The target is a polyketide cyclase from Pseudomonadota.

Target sequence: MSVVIGASFDKVYGFLADPANLPLWASGLSRSHLESAGPGDDNTSHWWLEAPVGRVLVRYSRSNPFGVVDHWVVLPDGNEVYVPMRVCSLSGQGCSVVLSLIRQPWMSEEDYERDARWVREDLQRLQQLMAQGT

Starting binder, a nanobody: QVQLVESGGGLVQPGGSLRLSCVDSRSSNSGFMENWYRQAPGKERELVAALLMFAAKVYADSVKGRFTISRDNAKNTVYLQMRDLKPEDTAVYYCNLRETRDDDDDPWGQGTQVTVSS

Predicted complex (target, then binder):
Amino acid sequence: MSVVIGASFDKVYGFLADPANLPLWASGLSRSHLESAGPGDDNTSHWWLEAPVGRVLVRYSRSNPFGVVDHWVVLPDGNEVYVPMRVCSLSGQGCSVVLSLIRQPWMSEEDYERDARWVREDLQRLQQLMAQGT
Amino acid sequence: QVQLVESGGGLVQPGGSLRLSCVDSRSSNSGFMENWYRQAPGKERELVAALLMFAAKVYADSVKGRFTISRDNAKNTVYLQMRDLKPEDTAVYYCNLRETRDDDDDPWGQGTQVTVSS
């Protein structure tokens, strides 16, 4: 799944690479704030996200030159979900944000299609937020 | 406008079962969380169950193993199946499908009363 954003790679990547911005565009996490969950590891930083459904652990890919903004969500039931995500420069101006929604083994096709609608709406919200800035 | 209508409450004896329904009249279906809350007299409204992204389900500790949240997409309906009901489950039950948006939250509906009594 992807969205084209009429903003620079540096602006879009800078926004997405900051875990504190996750609640601003990811609809399941609004009204939340992040705080450090310790030192993390070589490849990821770790964050507690306070959400209405409880506290969620999020692991975030560290800053990199490739536009990677991968994160792993540890759900309240203990299951961990990988969310691969990348900001891609376009040859003109702007960038494409790509997110792969991976169907989990316990998800029905209907569950996956419902999540896909959520992700599409979230990507549209991200596009709108990036358009509001310079 | 979005309208959520709760139904299926009633009077039941301890150990009994009820299934609550929440009808979502929206045709476009945005990606919202689906939640059940309850409010007993003189108490704060509390989260009972939630259906999240990745088909994750969350339950309050007081209802784990007794309550099950589910969805029928063909009917645009969210269910709360309640089993082994106890007097402390007595409350008005509300559904909510707009947990996390910038827009104003939908107002709470009237809810559905569940009374567990001998």

Every structure here is modelled and every verdict on binding is derived from how the predicted interface scores, so nothing below is measured. Residues are numbered sequentially along each chain.

## G31S/A55G/R101F

Three mutations arrive together. In the binder's CDR1, Gly31 only grazes the target's Trp118. In CDR2, Ala55 sits against the target's Asp111. In CDR3, Arg101 has slight contact with the target's Ser30. Do these changes make the nanobody a weaker binder of the target?

Prediction: Not weaker; stronger, in fact. The working design now carries all three. Phe101 settles against the target's Leu24, Trp25, Ala26, Ser27, Ser30 and Arg125, while Ser31 and Gly55 make only light contact. A likely reason is that a large nonpolar ring buries more surface here than Arg101 did, though nothing separates the three mutations.

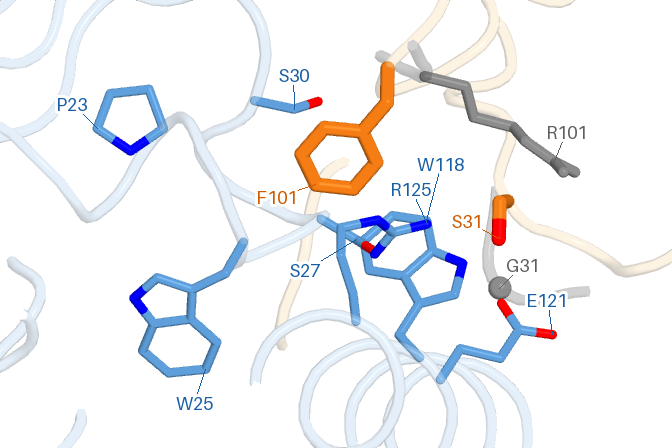
Close-up of G31S and R101F, with old side chains gray, new ones orange and target residues, including Trp25, Ser27, Ser30 and Trp118, in blue. The close-ups each come from a single predicted structure, whose polar contacts are dashed; the text follows the consensus of the predictions, so the two can differ.

## N35L

Asn35, in CDR1, has only a glancing contact with the target's Val53. The mutation swaps its polar amide for a plain hydrocarbon side chain. Can we order N35L without worrying about losing binding?

Prediction: Yes, binding should improve, and Leu35 joins the working design. It now packs against the target's Pro52, and the binder's Met33 does the same. The inference is simple: next to proline and valine, a nonpolar side chain is more at home than an amide.

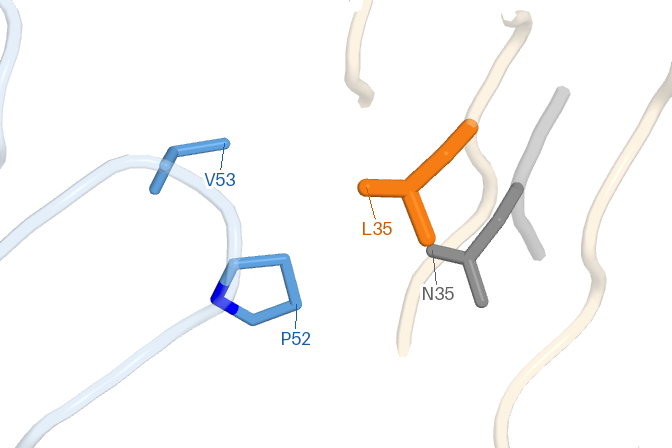
Close-up of N35L beside the target's Pro52 and Val53.

## N29F

Asn29, also in CDR1, lightly touches the target's Arg117. If phenylalanine goes in, is the complex with the target more or less stable?

Prediction: About equally stable, so the working design stays as it is. Phe29 finds no lasting contact with the target. A bulky ring probably adds little where it has nothing to pack against.

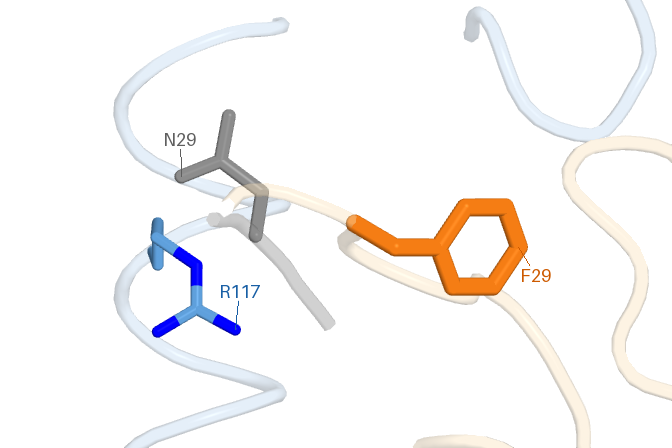
Close-up of N29F near the target's Arg117.

## L35F

Return to position 35, where the binder's Leu35 rests on the target's Pro52. Phenylalanine is also nonpolar, but larger. Does L35F weaken or strengthen the association with the target?

Prediction: Weakens it, and by a large margin; Leu35 stays. Phe35 packs on the target's Val53 instead of Pro52. Nearby, Met33 loses Pro52, Val58 loses Pro76, and Leu52 loses its backbone hydrogen bond to Arg114. The ring is probably too big for this spot, disturbing its neighbors.

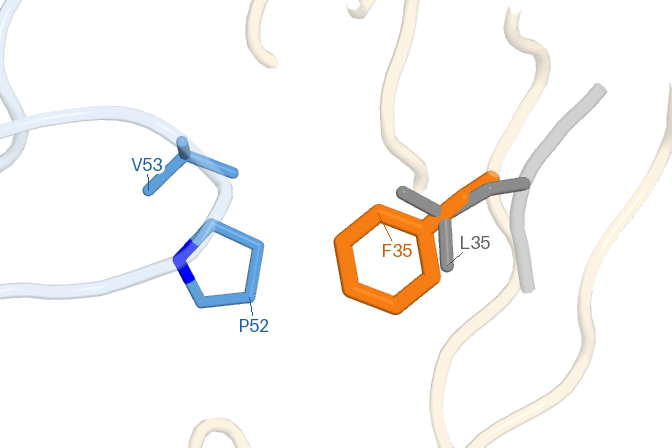
Close-up of L35F with the target's Pro52 and Val53.

## L51V/F54K/F101L

Two of these mutations are in CDR2. Leu51 brushes the target's Asp111 and Arg114, while Phe54 packs among Val73, Leu75, Val81, Val83 and Leu101. In CDR3, Phe101 packs on the target's Leu29, Leu49 and Ala51 and pairs backbone to backbone with Gly28. What's the binding verdict?

Prediction: Unfavorable: weaker binding. The working design is unchanged. Lys54 keeps its backbone hydrogen bonds to Trp106 and Asp115 but packs only on Val81 and Met107. Leu101 keeps the Gly28 pairing and loses Ala51; Val51 touches what Leu51 did. A charged side chain in a greasy pocket is a plausible cause, but the three mutations are not separated.

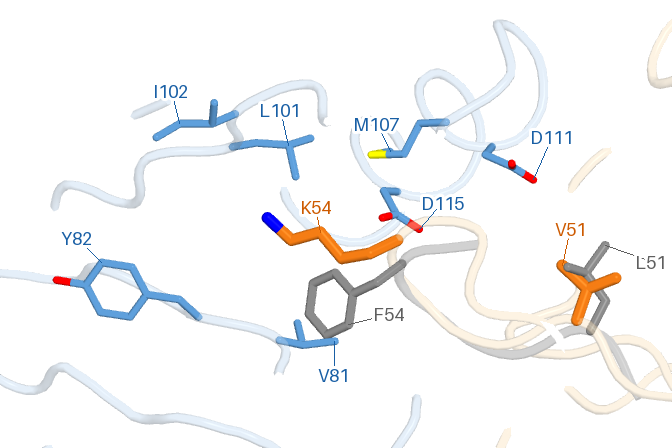
Close-up of L51V and F54K, with the target's Val81, Leu101, Met107, Asp111 and Asp115 among the residues drawn.

## F32Y/L35N/M53G

In CDR1, Phe32 packs on the target's Gly28 and Trp118, with a backbone hydrogen bond to Arg114, and Leu35 packs on Pro52. In CDR2, Met53 packs on Leu75. Does this trio make a weaker binder?

Prediction: Yes, a weaker binder, and the working design stands. Tyr32 still packs on Gly28 and Trp118 and adds Ser27, but Asn35 has no steady contact and Gly53 merely grazes Asp115 and Trp118. The whole binder also shifts on the target. Lost nonpolar surface at 35 and 53 probably contributes, though the shares can't be divided.

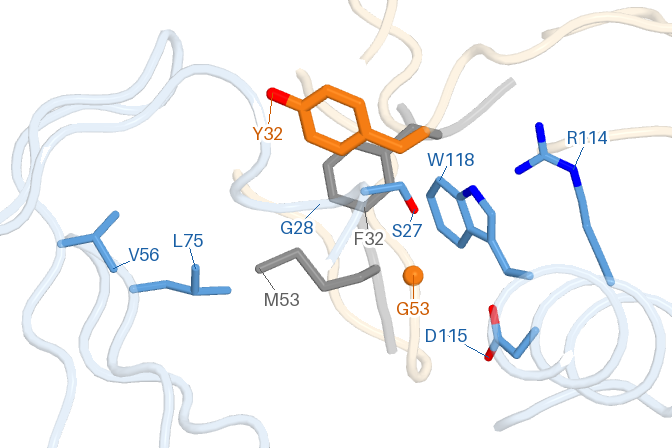
Close-up of F32Y and M53G, with the target's Gly28, Leu75, Arg114 and Trp118 among the residues drawn.

## D102E

Asp102, in CDR3, lies against the target's Arg31. Glutamate keeps the negative charge on a slightly longer side chain. Can we order D102E without worrying about losing binding?

Prediction: Yes, binding should hold steady, and the working design keeps Asp102. Glu102 still packs on Arg31 and reaches Ser32, while neighboring Asp103 loses its salt bridge with Arg31. Keeping the charge next to an arginine is the likely reason so little changes.

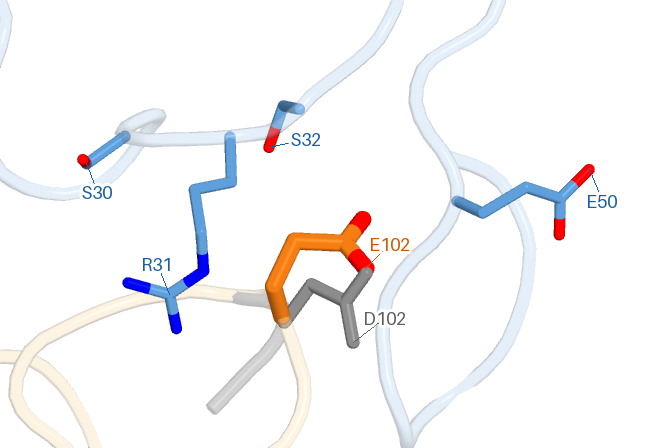
Close-up of D102E near the target's Ser30, Arg31, Ser32 and Glu50.

## F32Y

Now tyrosine goes in at position 32 alone. Phe32 packs on the target's Gly28 and Trp118, and its backbone hydrogen-bonds to Arg114. Is the complex more or less stable?

Prediction: Less stable, so Phe32 remains. Tyr32 packs on Gly28, Trp118 and Ser27 but no longer has the backbone hydrogen bond. Around it, Leu52 loses its own backbone bond to Arg114, and Phe101 trades its Gly28 pairing for contacts at Ser30. Perhaps the added hydroxyl is hard to accommodate in this packed spot.

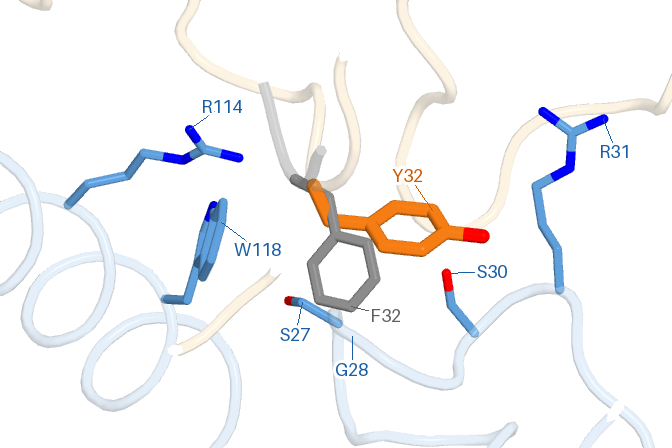
Close-up of F32Y with the target's Ser27, Gly28, Arg114 and Trp118 among the residues drawn.

## L52Q/G55N/D105E

In CDR2, Leu52 packs on the target's Val53 and Pro76 and has a backbone hydrogen bond to Arg114, while Gly55 lightly touches Trp106, Met107 and Asp111. In CDR3, Asp105 forms a salt bridge with Arg31. Does the triple variant weaken or strengthen the association?

Prediction: Weakens it; the working design holds. Asn55 gains hydrogen bonds to Trp106 and Asp115, yet Gln52 gives up Pro76 and its Arg114 bond, and Glu105 loses the salt bridge. New polar contacts apparently don't cover the losses, though which mutation matters most is unresolved.

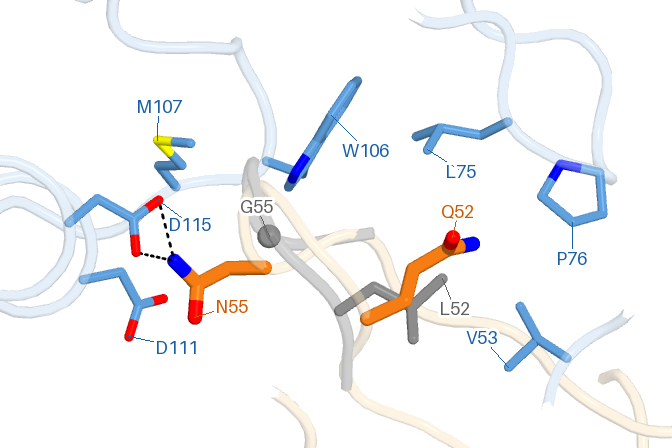
Close-up of L52Q and G55N with the target's Val53, Pro76, Trp106 and Asp115 among the residues drawn.

## E34Q

Glu34, in CDR1, forms a salt bridge with the target's Arg114. Glutamine has nearly the same shape but no charge. What's the binding verdict on E34Q?

Prediction: Unfavorable: weaker binding. Glu34 stays in the working design. Gln34 has only slight contact with Arg114, and nearby Leu35 loses Pro52. With size almost unchanged, the missing negative charge is the natural suspect.

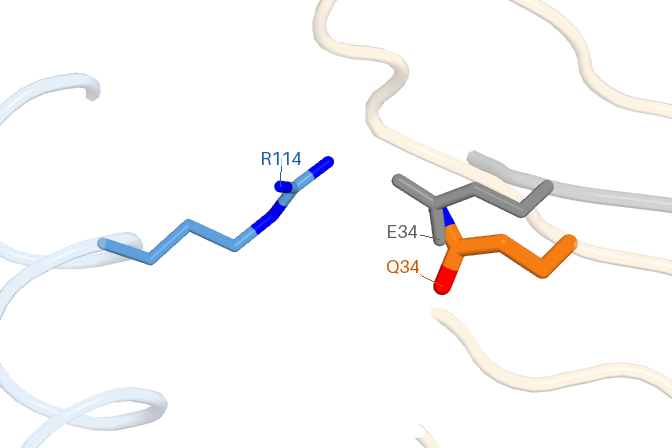
Close-up of E34Q facing the target's Arg114.

## S30I/F54Y/R98Y

Ser30, in CDR1, grazes the target's Arg117 and Trp118. Phe54, in CDR2, fills the pocket of Val73, Leu75, Val81, Val83 and Leu101. Arg98, in CDR3, packs on Pro52. Do these mutations together make a weaker binder?

Prediction: Not weaker, just equivalent, and the working design is kept. Tyr54 retains every steady contact of Phe54. Ile30 packs on Arg114 and gains a backbone hydrogen bond to Trp118, while Tyr98 moves from Pro52 to Arg31. The pocket seems to accept either aromatic ring, although offsetting effects can't be excluded.

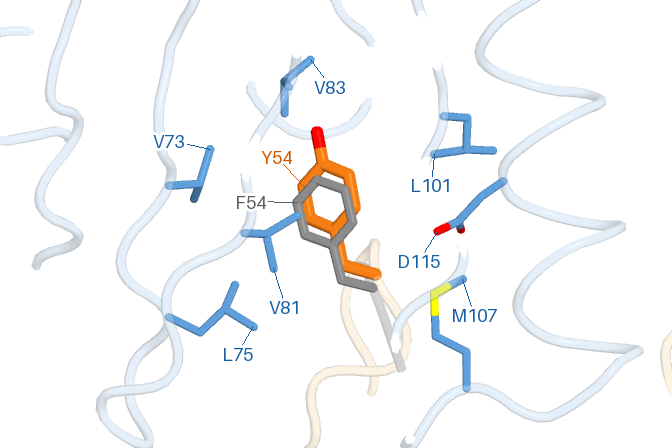
Close-up of F54Y among the target's Val73, Leu75, Val81, Val83 and Leu101.

## K57R

Lys57, in CDR2, holds a salt bridge with the target's Asp111. Arginine is also positive, with a broader charged end. Can we order K57R without worrying about losing binding?

Prediction: Yes, binding should improve, and Arg57 enters the working design. The salt bridge with Asp111 persists. Elsewhere, Phe101 gains Val56 and Asp103 loses its salt bridge with Arg31. Arginine may simply suit this acidic partner better, but the contacts alone don't explain the gain.

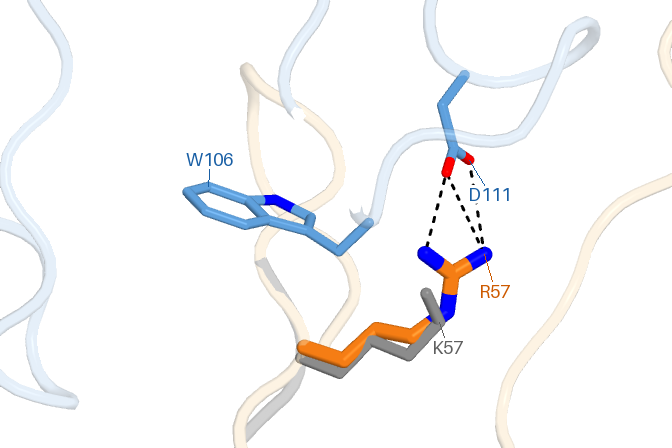
Close-up of K57R with the target's Trp106 and Asp111.

## M33I/M53Q/R98W

Met33, in CDR1, and Arg98, in CDR3, both pack on the target's Pro52. Met53, in CDR2, lightly touches Val73, Leu75, Arg114 and Asp115. If all three mutations go in, is the complex more or less stable?

Prediction: Less stable, and the working design is untouched. The binder shifts on the target. Ile33 moves to Trp118, Gln53 packs there too and hydrogen-bonds to Asp122, and Trp98 spreads over Gly28, Arg31 and Pro52. Meanwhile Phe32 loses Gly28 and Trp118. The new contacts may cost the old arrangement, but no single mutation can be blamed.

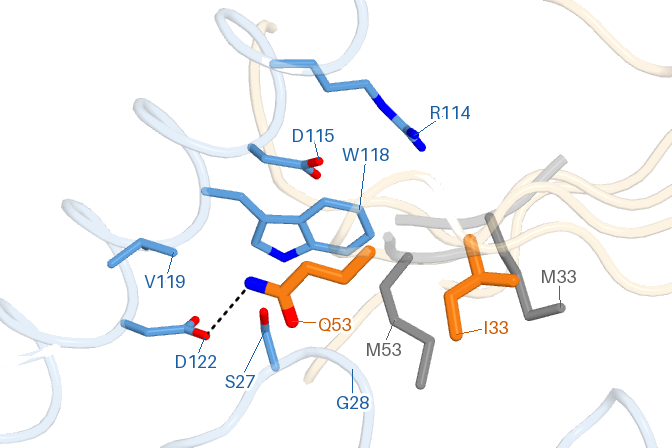
Close-up of M33I and M53Q with the target's Gly28, Arg114, Trp118 and Asp122 among the residues drawn.

## N29F/F32K/R98W

In CDR1, Asn29 grazes the target's Arg117, and Phe32 packs on Gly28 and Trp118 with its backbone bonded to Arg114. In CDR3, Arg98 packs on Pro52. Does this combination weaken or strengthen the association?

Prediction: Weakens it, leaving the working design in place. Lys32 gains a salt bridge with Glu121 but loses Gly28 and the Arg114 bond. Phe29 gains a backbone hydrogen bond to Arg117, and Trp98 packs on Arg31 and Pro52. Swapping an aromatic ring for a charged chain at 32 is a reasonable suspect, not a proven one.

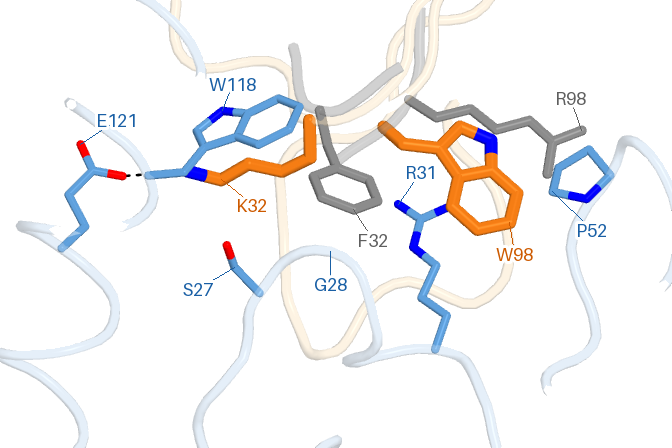
Close-up of F32K and R98W with the target's Gly28, Arg31, Pro52, Trp118 and Glu121 among the residues drawn.

## S28G

Ser28, in CDR1, barely reaches the target's Arg117. Glycine removes its side chain altogether. What's the binding verdict on S28G?

Prediction: Indifferent: no real change, so Ser28 stays. Gly28 of the binder gains a backbone hydrogen bond to Arg117, while Phe101 loses Val56. The serine side chain probably contributes little at this edge.

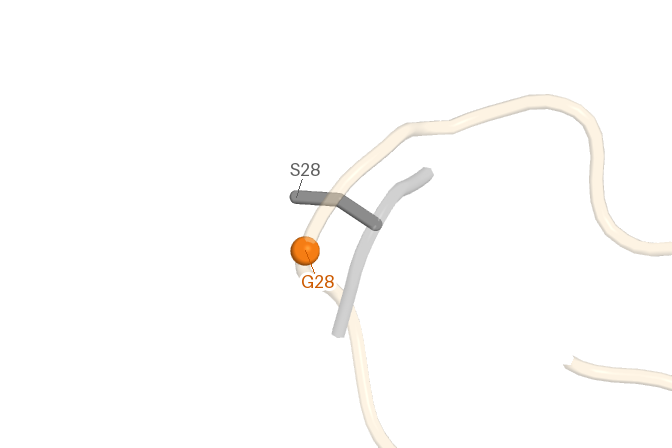
Close-up of S28G, with no target residue near enough to be drawn.

## S28T

The same Ser28, with the same faint touch on the target's Arg117, can instead gain a methyl group. Does S28T make a weaker binder?

Prediction: Not weaker, just equivalent, and the working design keeps Ser28. Thr28 touches Arg117 as lightly as serine does. The extra methyl group seems to have little to act on.

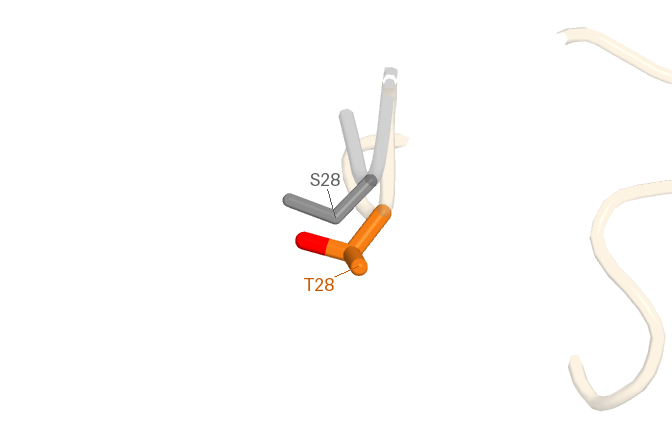
Close-up of S28T, with no target residue near enough to be drawn.

## The final design

The best design carries G31S, N35L, A55G, K57R and R101F, and is predicted to bind far more strongly than the start. Whether it really binds is unknown.

Final binder: QVQLVESGGGLVQPGGSLRLSCVDSRSSNSSFMELWYRQAPGKERELVAALLMFGARVYADSVKGRFTISRDNAKNTVYLQMRDLKPEDTAVYYCNLRETFDDDDDPWGQGTQVTVSS

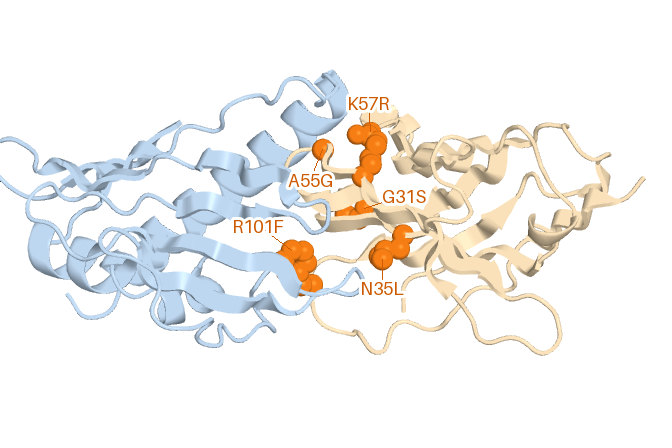
The whole final complex, with the target pale blue, the binder pale orange and the side chains that differ from the start shown as orange spheres.

## What this target wants from a binder

The predictions favor a nonpolar core flanked by well-placed charges. Position 35 wants a mid-sized nonpolar side chain: leucine beats asparagine, and phenylalanine is far worse. Position 32 favors phenylalanine; tyrosine alone weakens predicted binding, and lysine appears only in a weaker combination. Position 54 fills a greasy pocket, where an aromatic ring looks suitable and lysine doubtful, though both substitutes were tried only in company.

Charge matters at two places. Position 34 needs a negative side chain facing the target's Arg114, and position 57 a positive one facing Asp111, with arginine preferred to lysine.

Other lessons are softer. Phenylalanine at 101 arrives with a stronger group and leucine with a weaker one, so a large nonpolar side chain there is a fair bet. Leucine at 52 and methionine at 53 are sensible to keep, since their replacements appear only in weaker combinations. Tryptophan at 98 also appears only in such groups. Positions 28 and 29 tolerate change, and 102 accepts either acid, so little is expected from work there. Above all, avoid oversized rings at 35, lost charge at 34, and polar contacts bought at the expense of the nonpolar core.